Shaping a minibinder against a carboxypeptidase regulatory-like domain

A leucine set in a loop between a proline and a glycine was the most distinctive residue of this largely hydrophobic site. It belonged to the target, a carboxypeptidase regulatory-like domain-containing protein from Acidobacteriota.

Target sequence: MNAKQKTTNRSNMARTLTIAAAAVLALGLGPLAKAADKGCTNATISGTFSQRGTGVITAPASLAGPMANAGTLTFDGNGGVTGVVVNSLNGTIVTGTEKGTYHVNADCTGTYTVQISPLGITGNAYFVINDLANEIQILTTDPDVVIVCVARRQFPVGDWRQ

Starting binder, a helical design of 75 residues: SDEDVKELIDDIVDILDEEDDDYDPSDLDEIMQDDDVKKELKKYAKKSGISSNWSIVMIVIAAIEKYKKKKAAKS

Predicted starting complex, target first:
């Protein structure tokens, strides 16, 4: 696999004897399960989703209370995610923008990490993608909160009128 | 602790009171960026072992609400 040119880790140090490895190429001859495996990738959720969430803030205990939100998430298909969300934190309205990274696993689960500006909050989530890749179930994994969200793929402007 | 939370809230209220502005929760972003407020939040996070998270946002909101009540009572 790693047919690296000799250049990466050491500039031309000693020309040490190369030990020939007898590599079995059976894996290289195995059937390539191209598109047929149909596993999810980062590209699977490329696009913009509307989102709503609900949950509770659990700490500090004296300030614990319910929360809800609505907004959007945009996945660029290559590990970048952005969003705009309006939160109700026990009745107080706080608007945030989110920017960060995501990763989709072949089993159609994934994670994302975002910075929420300008509040400086890091948001972390676990998610699961449905069979049509048009709905994402999201669980926030940060401490001091219990929040679930659902995100549904938006259509381009104009298409929603059909 | 609850006592540390109350002390932080009061410290933030004192900062807002010195600036003497009509703050409300819509100013949360501005207040979170205030250098003196950030300094107090960093001290609290270090003392409590909490970094930036939702609990800190709730604390700042509580401080803004307390400030509003204090300012309304003076009027």
């Amino acid at each position: 696999m790693n047919a690296k040119q000799k250049t990466t880790n050491r500039s031309n140090m000693a020309r040490t004897l190369t030990i020939a490895a007898a590599a079995v190429l059976a894996l290289g001859l195995g059937p390539l399960a191209k598109a047929a495996d149909k596993g999810c990738t980062n590209a699977t959720i490329s696009g913009t989703f509307s989102q709503r969430g609900t949950g509770v803030i659990t700490a500090p205990a004296s300030l614990a209370g319910p929360m809800a939100n609505a907004g959007t998430l945009t996945f660029d298909g290559n590990g970048g995610v952005t969003g705009v969300v309006v939160n109700s934190l026990n009745g107080t309205i706080v608007t945030g923008t989110e920017k960060g990274t995501y990763h989709v696993n072949a089993d159609c689960t994934g994670t994302y990490t975002v910075q929420i500006s300008p509040l400086g909050i890091t948001g972390n989530a676990y998610f699961v993608i449905n069979d049509l890749a048009n709905e994402i179930q999201i669980l926030t994994t940060d401490p001091d909160v219990v929040i679930v969200c659902v995100a549904r793929r938006q259509f381009p402007v104009g298409d929603w009128r059909q | 602790s609850d006592e540390d939370v109350k002390e932080l809230i009061d410290d933030i209220v004192d900062i807002l009171d010195e600036e003497d502005d009509d703050y409300d929760p819509s100013d949360l972003d501005e207040i979170m960026q205030d250098d003196d407020v950030k300094k107090e939040l960093k001290k609290y996070a270090k003392k409590s072992g909490i970094s930036s998270n939702w609990s800190i946002v709730m604390i700042v909101i509580a401080a803004i609400e307390k400030y509003k009540k204090k300012k309304a009572a003076k009027s």

Nothing was tested at the bench; both the structures and the effects on binding were computed.

At the start, binder Leu28 in helix 2 met that leucine, target Leu119. Most other contacts came from helix 4, whose Trp54 lay among target Ile57, Leu89, Ile116, Ile121 and Val145. Each variant was made from, and judged against, the best design so far, called the template. Mutated residues are always the binder's, and the partners they touch are the target's.

The first mutation was isoleucine 59 to tyrosine, in helix 4, where the isoleucine rested against target Pro60 and Leu63. The variant was predicted to lose much of its affinity. It could not be placed reliably on the target, perhaps because the ring was too large for that spot.

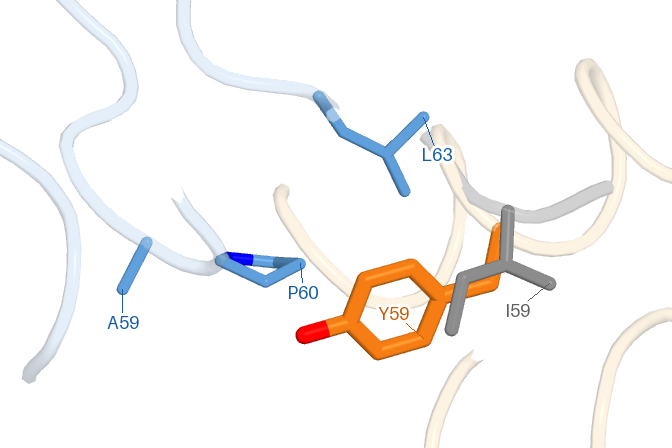
Isoleucine 59 to tyrosine, with the old side chain gray, the new one orange, and target Ala59, Pro60 and Leu63 blue. Here and below, any dashes link polar atoms that lie close in one sampled model; the text goes by what most predictions agree on, which may be fewer bonds.

Asparagine 53 to aspartate changed a helix 4 residue that grazed target Ile121. The bottom line was essentially unaffected binding in the model, so the template stayed. The aspartate leaned on Ile121 and hydrogen-bonded to the Thr122 backbone, a gain possibly offset by the cost of desolvating a charge.

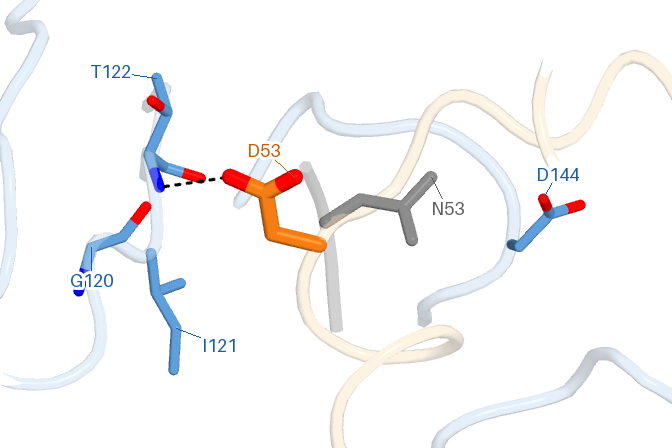
Asparagine 53 to aspartate, beside target Ile121 and Thr122.

Serine 55 to alanine removed a helix 4 hydroxyl where the serine brushed target Ala59, Pro60 and Asp144. This seemed to leave predicted affinity lower. The alanine sat against Ala59, and the contacts offered no clear explanation for the loss.

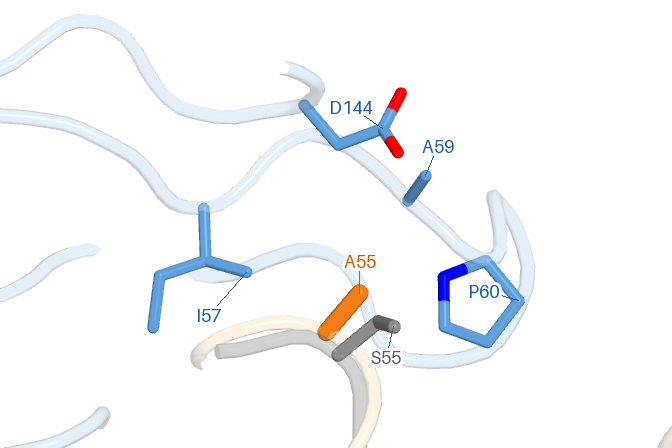
Serine 55 to alanine, near target Ala59, Pro60 and Asp144.

The next variant combined methionine 32 to isoleucine, serine 52 to alanine and asparagine 53 to methionine. Met32, in helix 2, only skimmed target Leu119, as Asn53 did Ile121, while Ser52, in the loop before helix 4, had no steady partner. The set amounted to a large downgrade in predicted binding. Ile32 reached Leu119, Ala52 met Pro143 and Asp144, and Met53 met Ile116 and Ile121. However, binder Trp54 and Val57 both lost Ile121, suggesting that the new contacts displaced better ones.

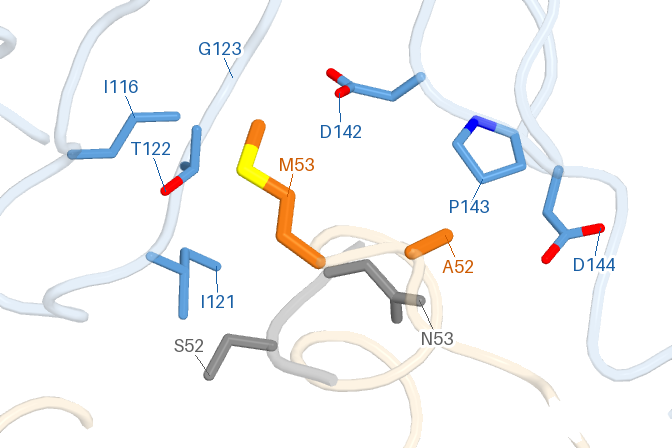
Asparagine 53 to methionine and serine 52 to alanine, with target Ile116, Ile121, Pro143 and Asp144.

Leucine 28 to threonine came with asparagine 53 to aspartate and glutamate 65 to lysine. Leu28 had lain against target Val94 and Leu119, Asn53 had grazed Ile121, and Glu65, in helix 4, had just reached Thr92. This variant was predicted to gain affinity and became the template. Thr28 hydrogen-bonded to the backbones of Pro118 and Leu119, Asp53 to the Thr122 backbone, and Lys65 to Thr92. Binder Trp54 also gained a bond to target Asp142. Polar contacts around the hydrophobic patch probably outweighed some lost packing, though no single mutation could be credited, and Asp53 alone had been neutral.

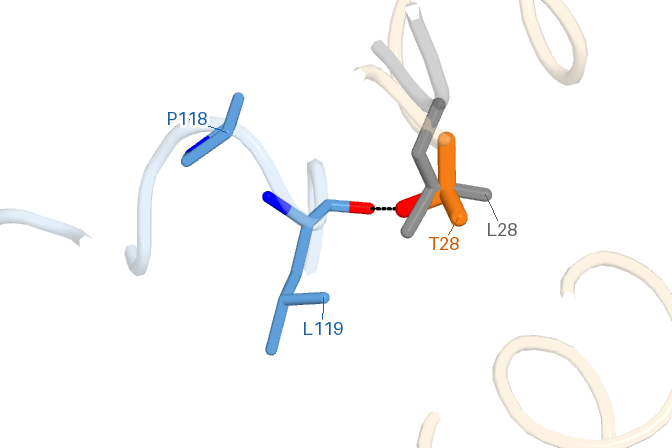
Leucine 28 to threonine by target Pro118 and Leu119, with the old binder laid onto the new pose.

On this template, methionine 32 to leucine, serine 52 to leucine and alanine 62 to isoleucine were tried together. Met32 now touched target Gly120, Ser52 lay against Pro143 and hydrogen-bonded to Asp144, and Ala62, in helix 4, touched Leu63. The upshot was far poorer predicted binding. No dependable arrangement emerged, and either the missing hydroxyl or the added bulk could have been responsible.

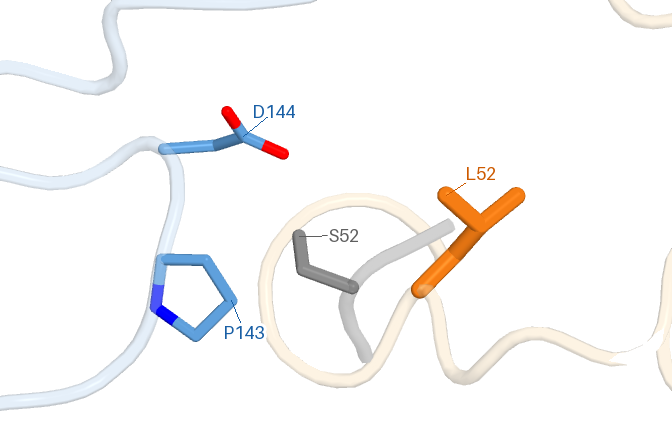
Serine 52 to leucine, beside target Pro143 and Asp144.

Tryptophan 54 to valine was paired with alanine 62 to phenylalanine. The tryptophan had contacted target Ile116, Ile121 and Val145 and bonded to Asp142, while the alanine faced Leu63. The pair appeared to leave computed affinity far lower, with the binder's position uncertain. Valine has neither the indole's broad surface nor its hydrogen-bond donor, although crowding by the phenylalanine may also have contributed.

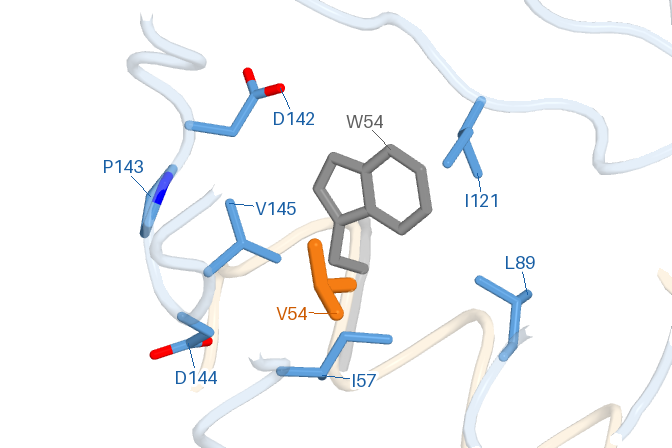
Tryptophan 54 to valine, laid onto the earlier pose, among target Ile57, Ile121, Asp142 and Val145.

Isoleucine 61 to phenylalanine enlarged a helix 4 residue resting on target Thr92. It was best read as a downgrade to modelled binding. The ring reached Leu89, Thr92, Val94 and Leu119, but binder Lys65 lost Thr92 and binder Thr28 lost its backbone bond to Pro118. The extra packing apparently came at the expense of those polar anchors.

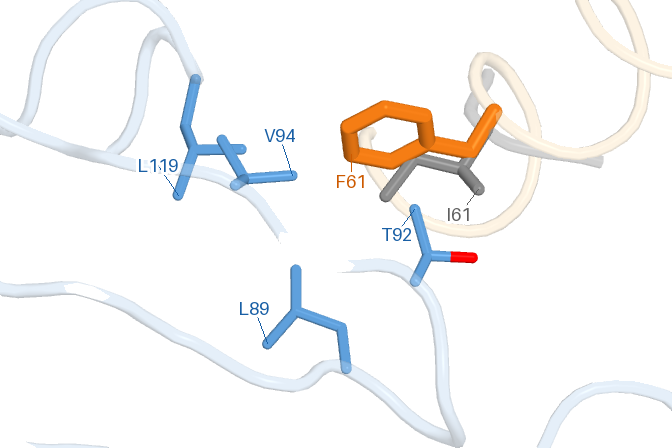
Isoleucine 61 to phenylalanine, with target Leu89, Thr92, Val94 and Leu119.

Methionine 32 to phenylalanine and isoleucine 59 to valine altered residues that touched target Gly120 and the Pro60–Leu63 surface, respectively. The variant was expected to lose affinity. Val59 kept the same partners and Phe32 settled on Pro118 and Leu119, but binder Thr28 lost its hydrogen bonds to that loop. Again, a ring may have disturbed the fit around it, though the valine's share was unknown.

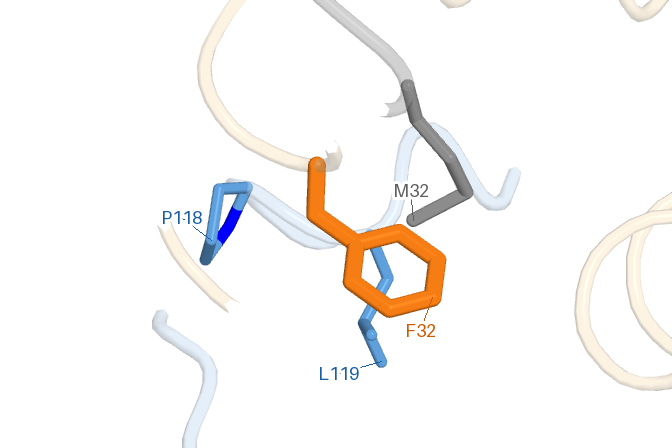
Methionine 32 to phenylalanine by target Pro118 and Leu119, with the old binder laid onto the new pose.

Aspartate 2 to valine, serine 52 to valine and tryptophan 54 to isoleucine followed. Asp2, in helix 1, skimmed target Ala61 and Ser62, while Ser52 bonded to Asp144 and Trp54 bridged the hydrophobic patch and Asp142. The net prediction was far poorer binding. The complex was ill defined, plausibly because the side chains that bonded to both target aspartates were gone.

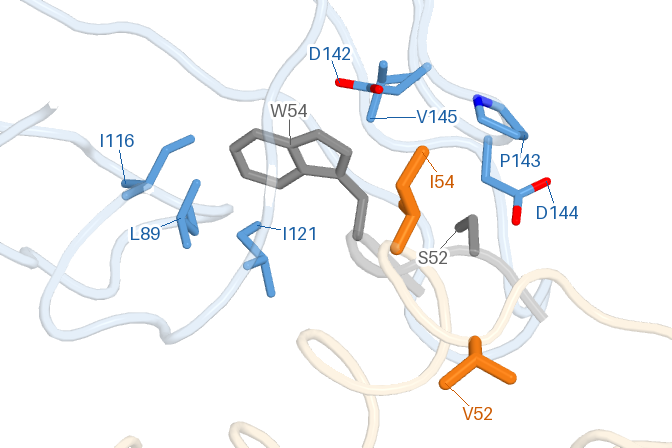
Tryptophan 54 to isoleucine and serine 52 to valine, laid onto the earlier pose, near target Ile121, Asp142 and Asp144.

Serine 52 to threonine and aspartate 53 to serine changed neighbours bonded to target Asp144 and the Thr122 backbone, respectively. Together they seemed to leave predicted affinity far lower, and no trustworthy binding geometry was found. Threonine retains a hydroxyl, so its extra methyl may have fitted badly, or Asp53 may have mattered more in this template.

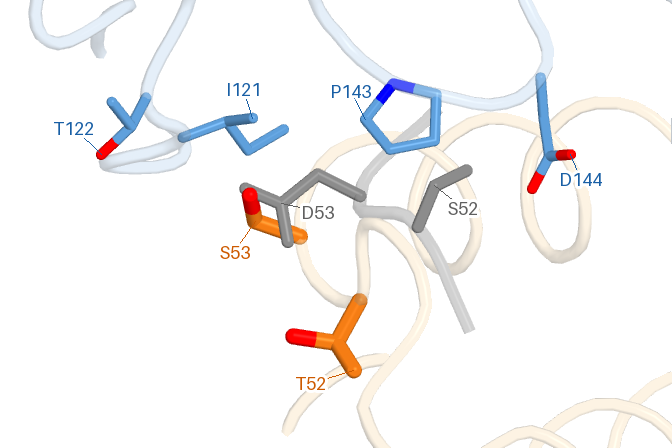
Aspartate 53 to serine and serine 52 to threonine, with target Ile121, Thr122, Pro143 and Asp144.

Serine 55 to glutamine, valine 57 to arginine and isoleucine 61 to valine all fell in helix 4. Ser55 had touched target Ala59 and Asp144, Val57 had covered Leu119 and Ile121, and Ile61 had met Thr92. This counted as a large downgrade in computed binding. The binder shifted, with Gln55 bonding to the Ala59 backbone, Arg57 reaching Ile116 and Val61 staying on Thr92, while binder Thr28 lost its loop bonds. A long, charged side chain probably suited the valine's hydrophobic seat poorly.

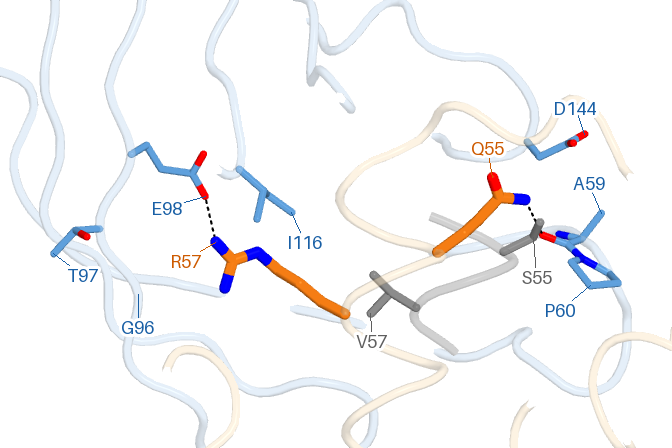
Serine 55 to glutamine and valine 57 to arginine, near target Ala59, Ile116 and Asp144.

Another variant carried aspartate 29 to phenylalanine, serine 52 to phenylalanine and alanine 62 to tyrosine. Asp29, in helix 2, had shared a backbone hydrogen bond with target Pro118 and touched Gly120; Ser52 had held Asp144, and Ala62 had faced Leu63. Affinity was predicted to fall sharply. In a shifted pose, Phe29 spread over Val94, Thr95, Ser117 and Pro118, Tyr62 stayed on Leu63, and Phe52 was left with glancing contacts elsewhere. The rings were probably too bulky for the previous fit.

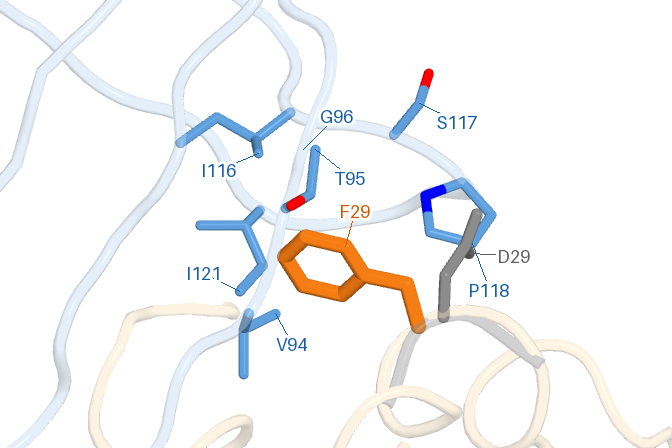
Aspartate 29 to phenylalanine by target Val94, Thr95, Ser117 and Pro118, with the old binder laid onto the new pose.

Aspartate 29 to glutamate lengthened that same residue beside target Pro118 and Gly120. The bottom line was improved predicted binding, and the variant became the template. Glu29 kept the backbone bond, lay against Pro118 and Gly120, and hydrogen-bonded to Ser117. The added methylene likely supplied reach and packing without sacrificing the charge.

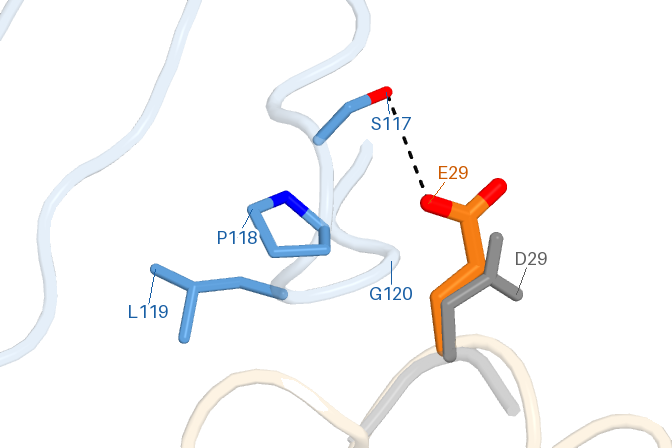
Aspartate 29 to glutamate, beside target Ser117, Pro118, Leu119 and Gly120.

Leucine 8 to valine was combined with serine 55 to alanine. Leu8, in helix 1, had no lasting target contact, while Ser55 by now bonded to Asp144 and the Ala59 backbone. The pair appeared to leave modelled affinity higher, and both were carried forward. Val8 stayed off the interface, Ala55 rested on Ala59, and binder Ser52 regained a bond to target Asp144 that had lapsed in the previous step. Since the alanine alone had scored worse earlier, the difference presumably lay in Val8 or the changed template.

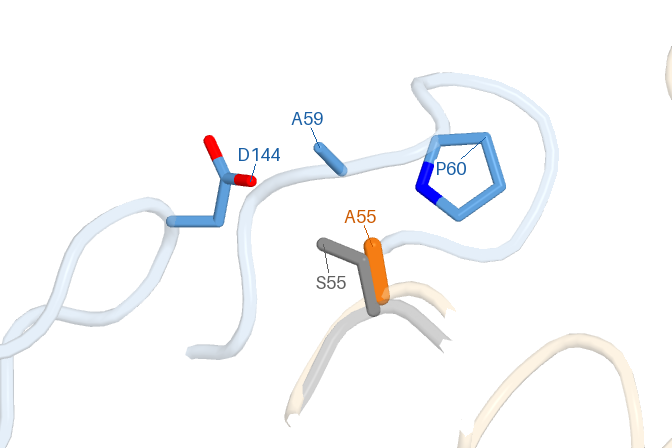
Serine 55 to alanine, with target Ala59, Pro60 and Asp144.

Proline 25 to valine replaced a loop residue lying on target Thr92. It came out as a roughly neutral mutation for predicted binding and was not kept. The valine met Val94 instead, while binder Lys65 lost its packing against Thr92, perhaps an even trade.

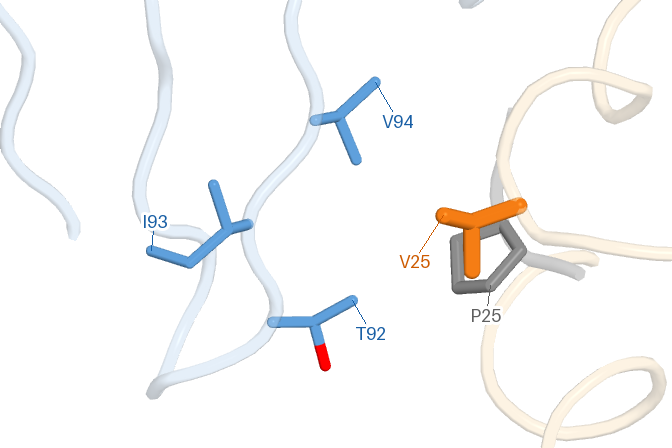
Proline 25 to valine, near target Thr92, Ile93 and Val94.

Glutamate 29 to aspartate, serine 52 to alanine and valine 57 to glutamate were made together. Glu29 had lain along target Pro118 and Gly120, Ser52 had bonded to Asp144, and Val57 had covered Leu119 and Ile121. The variant was predicted to lose a great deal of affinity and could not be positioned with confidence. A carboxylate against hydrophobic side chains was a likely cause, alongside the lost hydroxyl and the shorter acid at position 29.

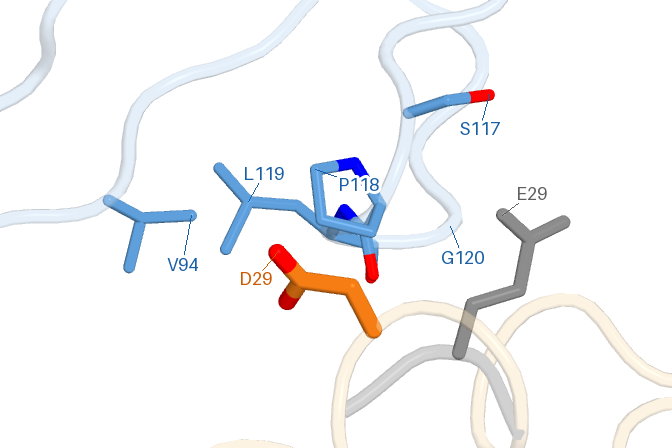
Glutamate 29 to aspartate, laid onto the earlier pose, by target Ser117, Pro118 and Gly120.

The best design was therefore the one carrying Val8, Thr28, Glu29, Asp53, Ala55 and Lys65. It was predicted to bind far better than the starting binder, with a confidently modelled interface.

Final sequence: SDEDVKEVIDDIVDILDEEDDDYDPSDTEEIMQDDDVKKELKKYAKKSGISSDWAIVMIVIAAIKKYKKKKAAKS

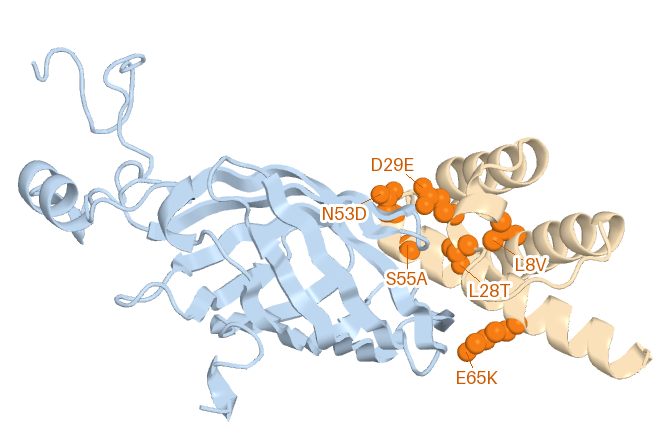
The final complex, with the target pale blue, the binder pale orange, and side chains that differ from the start as orange spheres.

The predictions favored a hydrophobic face on helix 4, centred on Trp54. In the final model its indole contacted target Ile57, Met67, Ile121, Val145 and Ile147 and hydrogen-bonded to Asp142. Nonaromatic hydrophobic binder residues filled in around it: Val57 on Leu119 and Ile121, Met58 on Ile57 and Leu63, Ile59 on Pro60, Ile61 on Thr92, and the small Ala55 and Ala62 on Ala59 and Leu63.

At the rim, they favored polar binder residues of suitable length: Ser52 for target Asp144, Asp53 for the Thr122 backbone, Lys65 for Thr92, and Thr28 and Glu29 along the loop from Pro118 to Gly120. They disfavored aromatic rings at binder positions 59 and 61. Every variant that replaced Ser52 or Trp54, put a charge at 57 or enlarged Ala62 also fared far worse, although those mutations always came with others. Extra hydrophobic contact was not predicted to pay when the rim's hydrogen bonds were lost with it.